# Shaping a nanobody against the DnaJ J domain

A loop histidine, part of the conserved histidine-proline-aspartate motif through which J domains stimulate Hsp70, marks this site on the J domain of the chaperone DnaJ from Thermoplasma volcanium. All structures and binding effects here were computed, not measured.

Target sequence: DYYKILGVDRNASEEDIKKAFRELAKKWHPDLHPDNKAEAEEKFKEISEAYEVLSDPEKRRIYDQTG

Starting nanobody (VHH): EVQLVESGGGVVQPGGSLRLSCAASGFISRLYYDYWYRQAAGIERELIASIYKKDLTIYVDSVKGRFTISRDNSENTMYLQMNSLRAEDTGLYYCARIQLYRSSGVPGTLEMVKYWGQGTLVTVSS

Predicted starting complex, target first:
């Protein structure tokens, strides 16, 4: 569930989604977490996939219809 | 073949400005994020700015308010506008790209690859 991955409500605005991604991208960038690089990479891939879909209105619409 | 090429480095006096460019070629995926890093002599390369999509930017505190990362409409060229330059900004500046691609059609199978440019030298001295 992409909404859960970004920690936002299903009704979140595009701006809320952008803000959530900004905080997660700062938190999980692999080069900013040398102590936990493997986990950071996995999290970064997860939030990136979620953001790629939810930040685009058309992709989000399709995702909401088909899950 | 994929390539990142920086340009725009040079010598400027404190308080001056420079605009760096990073030209990307050979990339085919649409899911990628671009970064600027810098490396002063004897120090590890440090991340200084990131751009996610066209308008989502993140800066480290030391450059916030002075540097601006941007990307052209074609997304083939990324820029770093550096204003109010200080001696401590001297260093080799690299652009980098994290490219994400799906190794299969299955969700959750993203692969992550990082690419580096060659670097462009910025010297801030009187």
């Amino acid at each position: 569930d992409y909404y859960k991955i970004l920690g936002v409500d299903r009704n979140a605005s595009e701006e809320d989604i952008k803000k959530a991604f900004r905080e997660l991208a700062k938190k999980w960038h692999p080069d900013l977490h040398p102590d936990n690089k493997a986990e950071a990479e996995e999290k970064f891939k997860e939030i990136s996939e979620a953001y790629e879909v939810l930040s685009d209105p058309e992709k989000r619409r399709i995702y909401d219809q088909t899950g | 073949e994929v390539q990142l090429v920086e340009s725009g480095g040079g010598v400027v006096q404190p308080g001056g400005s420079l605009r760096l460019s990073c030209a990307a070629s050979g990339f085919i995926s649409r899911l990628y994020y671009d970064y600027w890093y810098r490396q002063a002599a004897g120090i590890e390369r440090e991340l200084i700015a990131s751009i996610y999509k066209k308008d989502l930017t993140i800066y480290v505190d030391s450059v916030k308010g002075r540097f601006t990362i941007s990307r052209d409409n074609s997304e083939n060229t990324m820029y770093l506008q550096m204003n109010s330059l200080r001696a401590e900004d001297t260093g080799l500046y690299y652009c980098a790209r994290i490219q994400l691609y799906r190794s299969s059609g299955v969700p959750g199978t993203l692969e992550m690859v990082k690419y580096w440019g060659q670097g462009t030298l910025v010297t801030v001295s009187s």

Numbering runs sequentially along each chain rather than by an antibody scheme, and the target histidine is H29. Every substitution was made in the binder and compared with the current lead, the best design up to that point.

## The aromatic face and the histidine loop

Trial 1, L31I+Y52R, was strongly disfavored by the calculation. In the starting binder, CDR1 residue L31 lay against target E52, and CDR2 residue Y52 covered target F21, A25 and F44. The variant could not be placed reliably. Putting a charge on that hydrophobic patch was a plausible cause, although neither substitution was tested alone.

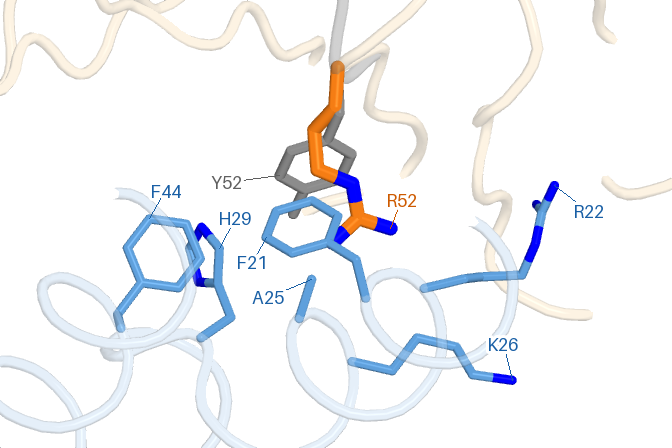
Y52R is laid onto the earlier pose near target F21, A25 and F44, with the old side chain gray, the new one orange and target residues blue. Each close-up shows one of several predicted models, with close polar atoms joined by dashes; the text counts only contacts that most of the models share.

Trial 2, Y35S+G108E, left predicted binding about the same and was not kept. Serine gave up the CDR1 tyrosine's packing against target H29, while position 108 in CDR3 went from grazing target E49 to having no steady partner. Binder S50 gained a hydrogen bond to H29, which may have offset the missing ring.

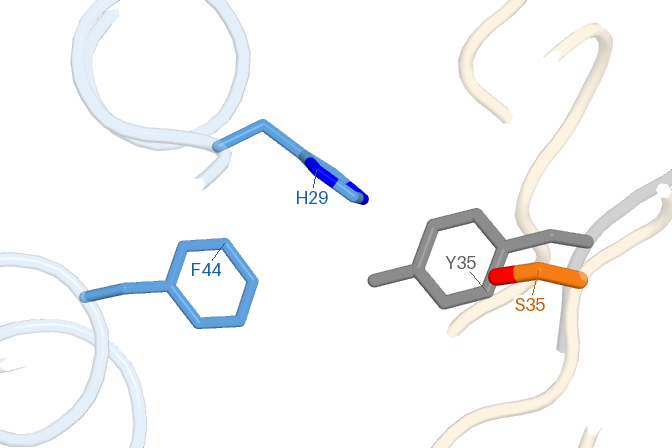
Y35S is shown beside target H29 and F44.

M112W, in trial 3, also made little difference to the score. Tryptophan at this CDR3 position kept methionine's packing with target E41, F44 and K45 and added a hydrogen bond to E41. Some CDR2 packing was lost, perhaps cancelling the gain, and methionine stayed.

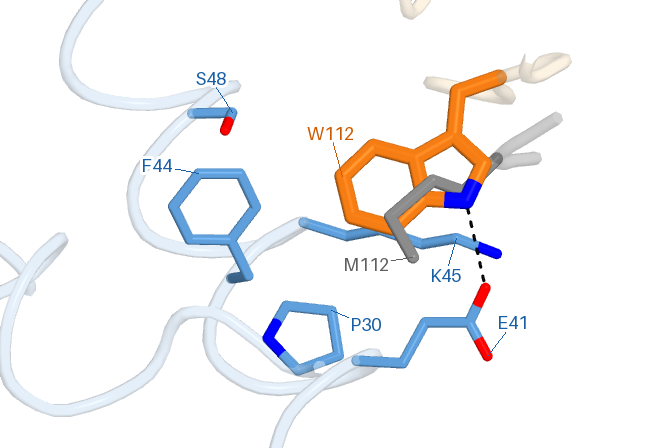
M112W is shown with target E41, F44 and K45.

Trial 4 introduced I98W and gave a far better predicted binder. Isoleucine in CDR3 had only brushed target H29 and F44, whereas tryptophan packed against both, along with P30 and D31. Its broad double ring apparently spanned the space between the histidine motif and the helix carrying F44. This variant became the current lead.

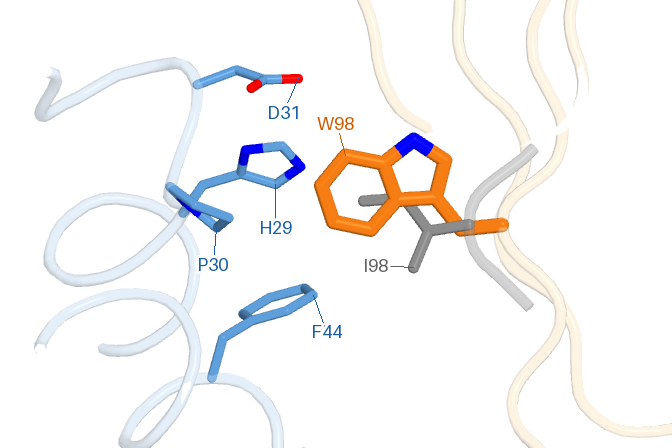
I98W is shown with target H29, P30, D31 and F44.

## The CDR3 rim and the CDR2 contacts

In trial 5, P107Y was predicted to diminish binding. Proline had made only glancing contact with target Y2 and E49, and tyrosine found no lasting partner. Neighboring binder G108 lost its backbone hydrogen bond to E49, suggesting that the rigid proline had helped shape the loop.

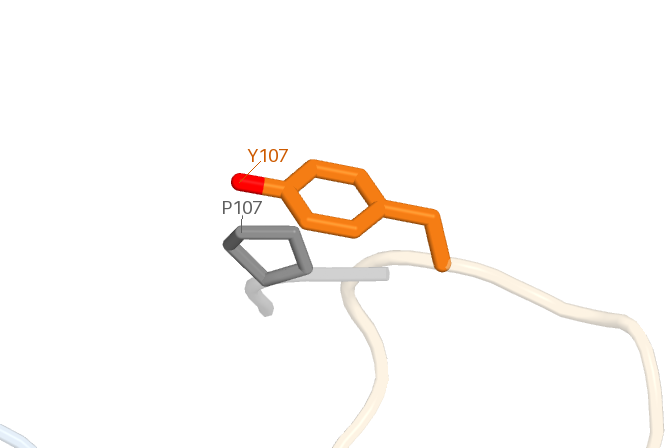
P107Y is shown with the old binder laid onto the new pose and no target residue close enough to draw.

D55Y+L56G, in trial 6, was far inferior by the score. In CDR2, D55 had formed a salt bridge with target K18, and L56 had nestled among target K18, F21, R22 and Y51. No dependable pose emerged for the variant. It removed both a charge pair and a hydrophobic side chain, and their shares of the loss could not be separated.

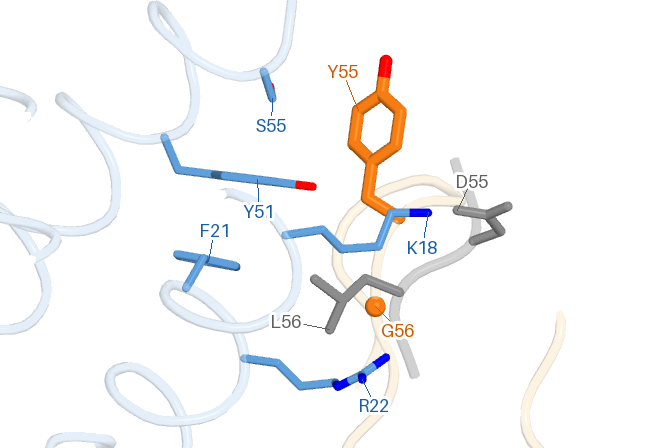
D55Y+L56G is shown near target K18, F21, R22 and Y51.

Trial 7 tested L56I, which produced a poorer predicted binder. Isoleucine reached the same target residues as leucine, so the contacts did not explain the result. Branching closer to the backbone may have fitted less comfortably, even at equal size.

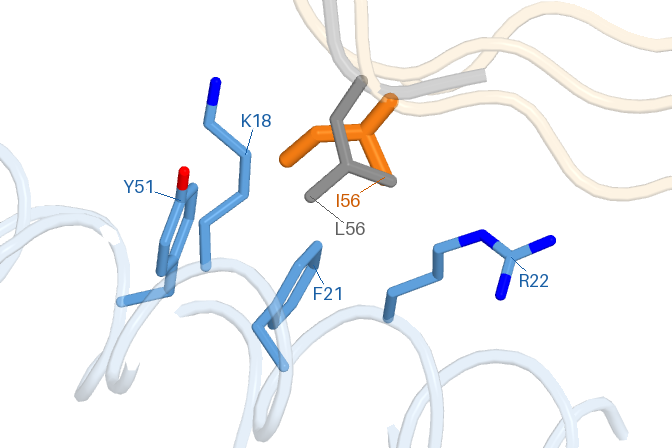
L56I is shown among target K18, F21, R22 and Y51.

## Around target F44 and H29

Trial 8 applied M112W to the current lead, now carrying W98, and the calculation strongly disfavored it. Methionine had touched target F44 and K45, while tryptophan touched K45 and S48. Binder Y52 also lost its packing with target F21 and F44. Since trial 3 had tolerated this substitution alongside I98, two tryptophans probably crowded the same region.

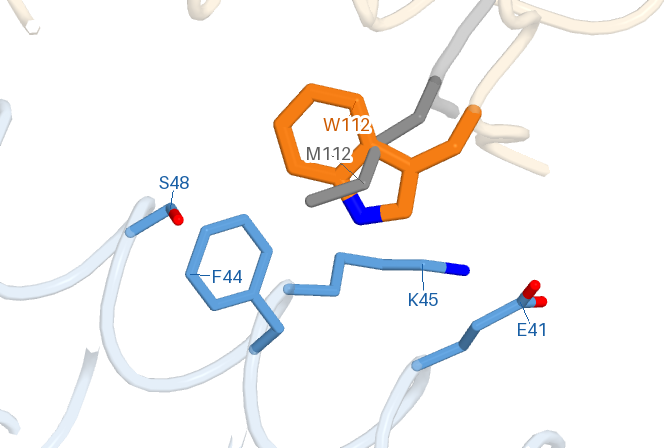
M112W is shown with target F44, K45 and S48.

L100F was neither favored nor disfavored in trial 9 and was set aside. The CDR3 leucine had scarcely reached target S48, whereas phenylalanine rested against both S48 and F44. Binder M112 meanwhile exchanged target F44 for E41, so the ring may have mostly redistributed the packing.

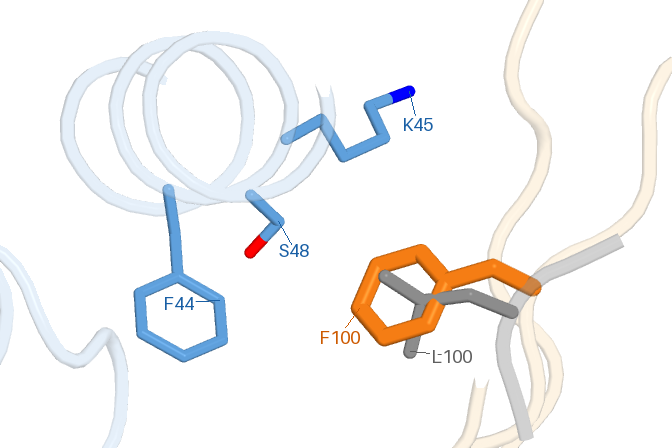
L100F is shown near target F44, K45 and S48.

Trial 10, V113T, was level with the current lead by the score and was not carried forward. Neither side chain at this CDR3 position steadily contacted the target, which probably explained the tolerance for a hydroxyl group. Binder W98 lost its contact with target D31 at no evident cost.

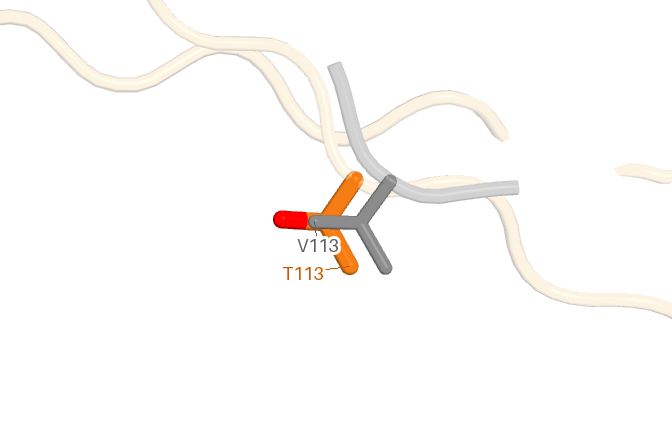
V113T is shown with no target residue close enough to draw.

W98L, in trial 11, was predicted to diminish binding sharply. Leucine retained target F44 but let go of H29, P30 and D31. Like the original isoleucine, it was hydrophobic but apparently too small to cover the motif.

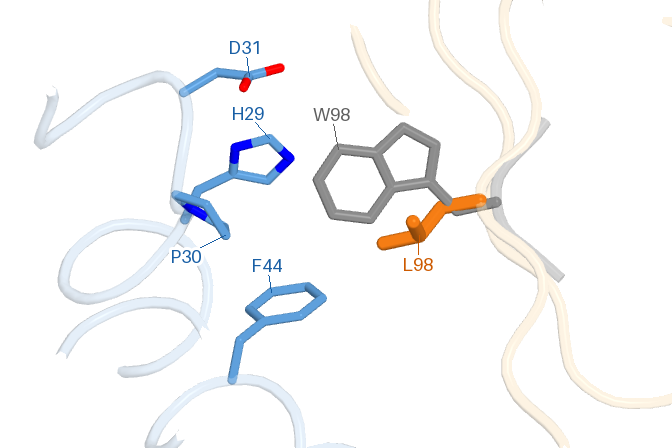
W98L is shown with target H29, P30, D31 and F44.

In trial 12, M112Q was inferior by the score. Glutamine kept the contact with target F44 but lost K45, and binder W98 slipped away from target D31. A polar amide probably suited this surface less well than methionine, which can lie along the hydrocarbon stem of a lysine.

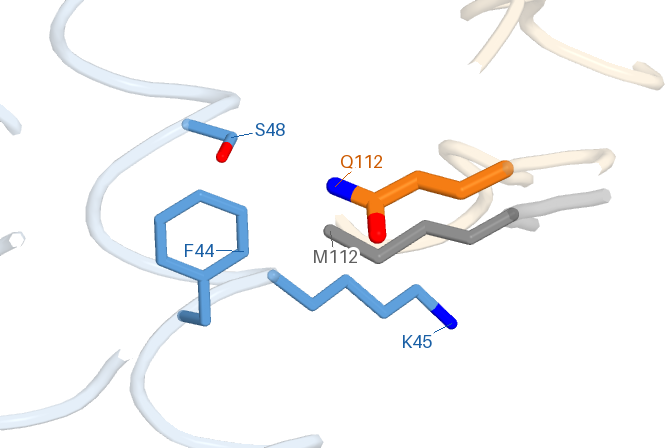
M112Q is shown beside target F44, K45 and S48.

Trial 13, Y35P, yielded a much poorer predicted binder. Tyrosine had packed against target H29 and hydrogen-bonded to it, while proline did neither. Binder Y52 also lost target F44, and binder K53 lost target Y51 and E52. Serine had been tolerated here in trial 2, albeit in a different background, so the missing ring was probably not the whole explanation. Proline lacks a backbone NH and may have distorted the strand.

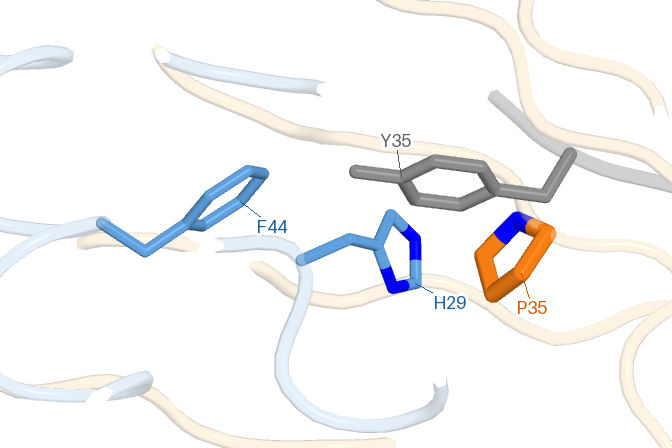
Y35P is shown beside target H29 and F44.

The calculation disfavored W98Y in trial 14. Tyrosine packed only against target F44, giving up H29, P30 and D31. The penalty was smaller than leucine's, suggesting that a flat aromatic surface helped but could not replace tryptophan's breadth.

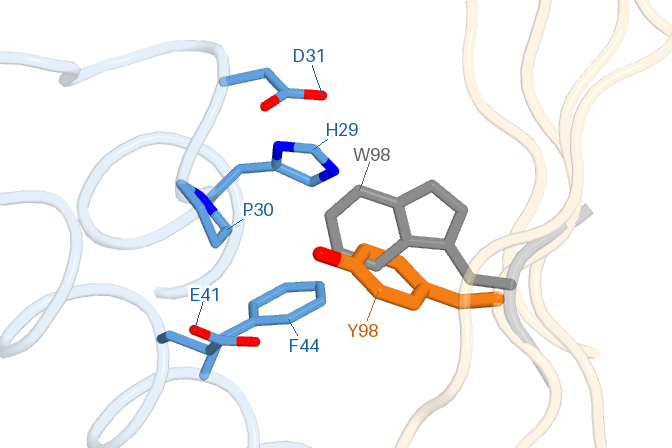
W98Y is shown with target H29, P30, D31 and F44.

## Charged flanks and the surface near target S48

D55Q, in trial 15, was markedly inferior by the score. The salt bridge to target K18 dwindled to a faint contact, and binder K53 lost its own bridge to target E52. Glutamine is polar but neutral, so this result pointed to a need for negative charge, consistent with trial 6.

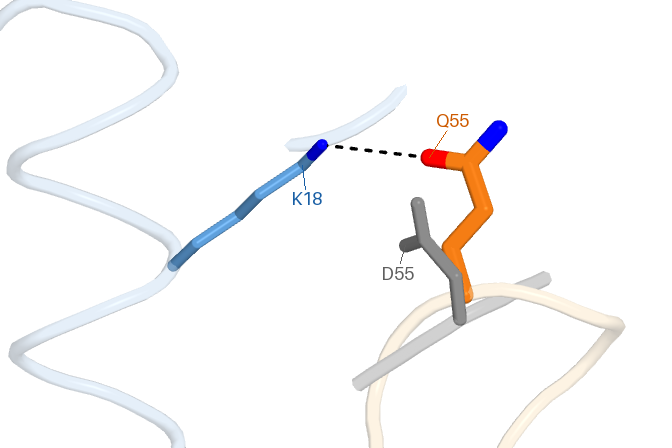
D55Q is shown next to target K18.

Trial 16 combined L31F+R102Y and was predicted to boost binding. F31 kept leucine's contact with target E52 and extended to S48. In CDR3, Y102 still packed against target E49 but replaced arginine's salt bridge with a hydrogen bond. The rings may have covered this helix more fully, though neither could be credited alone. Both joined W98 in the current lead.

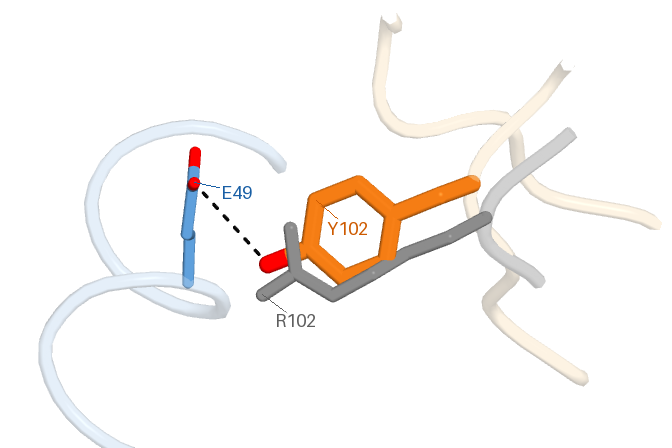
R102Y is shown next to target E49.

In trial 17, L100F was made in this new background and was favored by the calculation. Phenylalanine turned a marginal touch on target S48 into packing. Elsewhere, binder Y102 and L110 lost hydrogen bonds to target E49 and K45, respectively, and binder M112 left target F44, so contacts alone did not explain the gain. The contrast with trial 9 suggested that F31, Y102 or both gave the ring a better setting. F100 was carried forward.

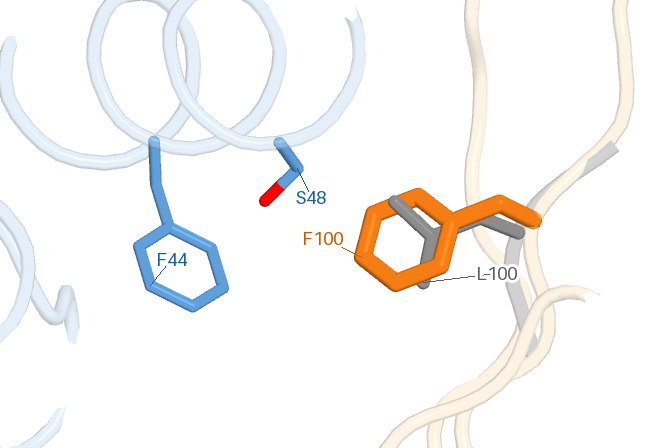
L100F is shown with target F44 and S48.

Trial 18, L110F, made a poorer predicted binder. This CDR3 position kept target K45 and E49 and added S48, but binder G108 lost its backbone hydrogen bond to E49, as in trial 5. The bulkier ring may have displaced the loop, at a cost that the restored hydrogen bond from binder Y102 to E49 did not repay.

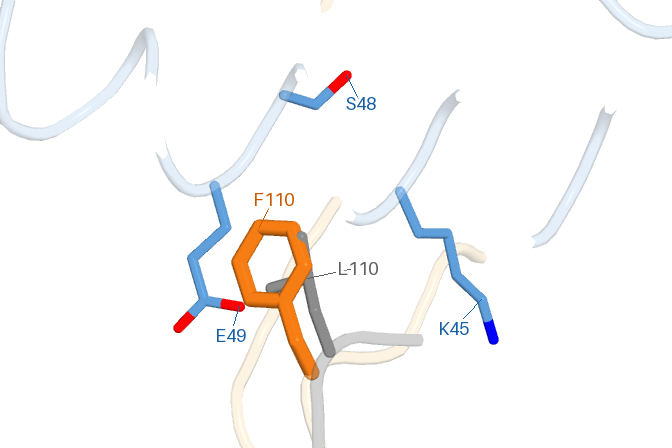
L110F is shown near target K45, S48 and E49.

## The interface as a whole

The best design overall came from trial 17 and carried L31F+I98W+L100F+R102Y. It was a far better predicted binder than the start, with a confidently modelled interface.

Final sequence: EVQLVESGGGVVQPGGSLRLSCAASGFISRFYYDYWYRQAAGIERELIASIYKKDLTIYVDSVKGRFTISRDNSENTMYLQMNSLRAEDTGLYYCARWQFYYSSGVPGTLEMVKYWGQGTLVTVSS

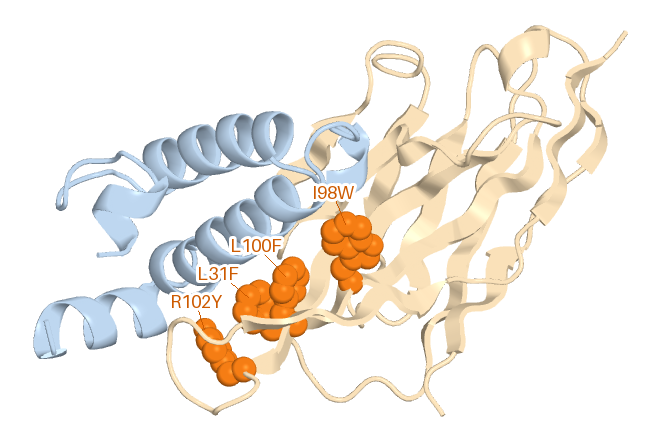
The final complex is shown with the target pale blue, the binder pale orange and the side chains that differ from the start as orange spheres.

Against this target, the predictions favor an aromatic center bordered by matched charges. Binder position 98 prefers tryptophan, which reaches from target F44 to H29, P30 and D31. Binder Y33 and Y52 cover target F21 and F44, while in CDR2 leucine suits position 56 and aspartate at 55 pairs with target K18. Along target S48, E49 and E52, the favored binder combination is F31, F100 and Y102, with P107 and L110 apparently helping G108 keep its backbone hydrogen bond. Position 112 does best with flexible, nonpolar methionine once W98 is present.

The predictions argue against smaller side chains at binder position 98, loss of charge at 55, isoleucine at 56, proline at 35, glutamine at 112 and, less certainly, arginine at 52. They also disfavor aromatic bulk at 107, at 110 or, alongside W98, at 112. A larger side chain appears to help only where its neighbors leave room for it.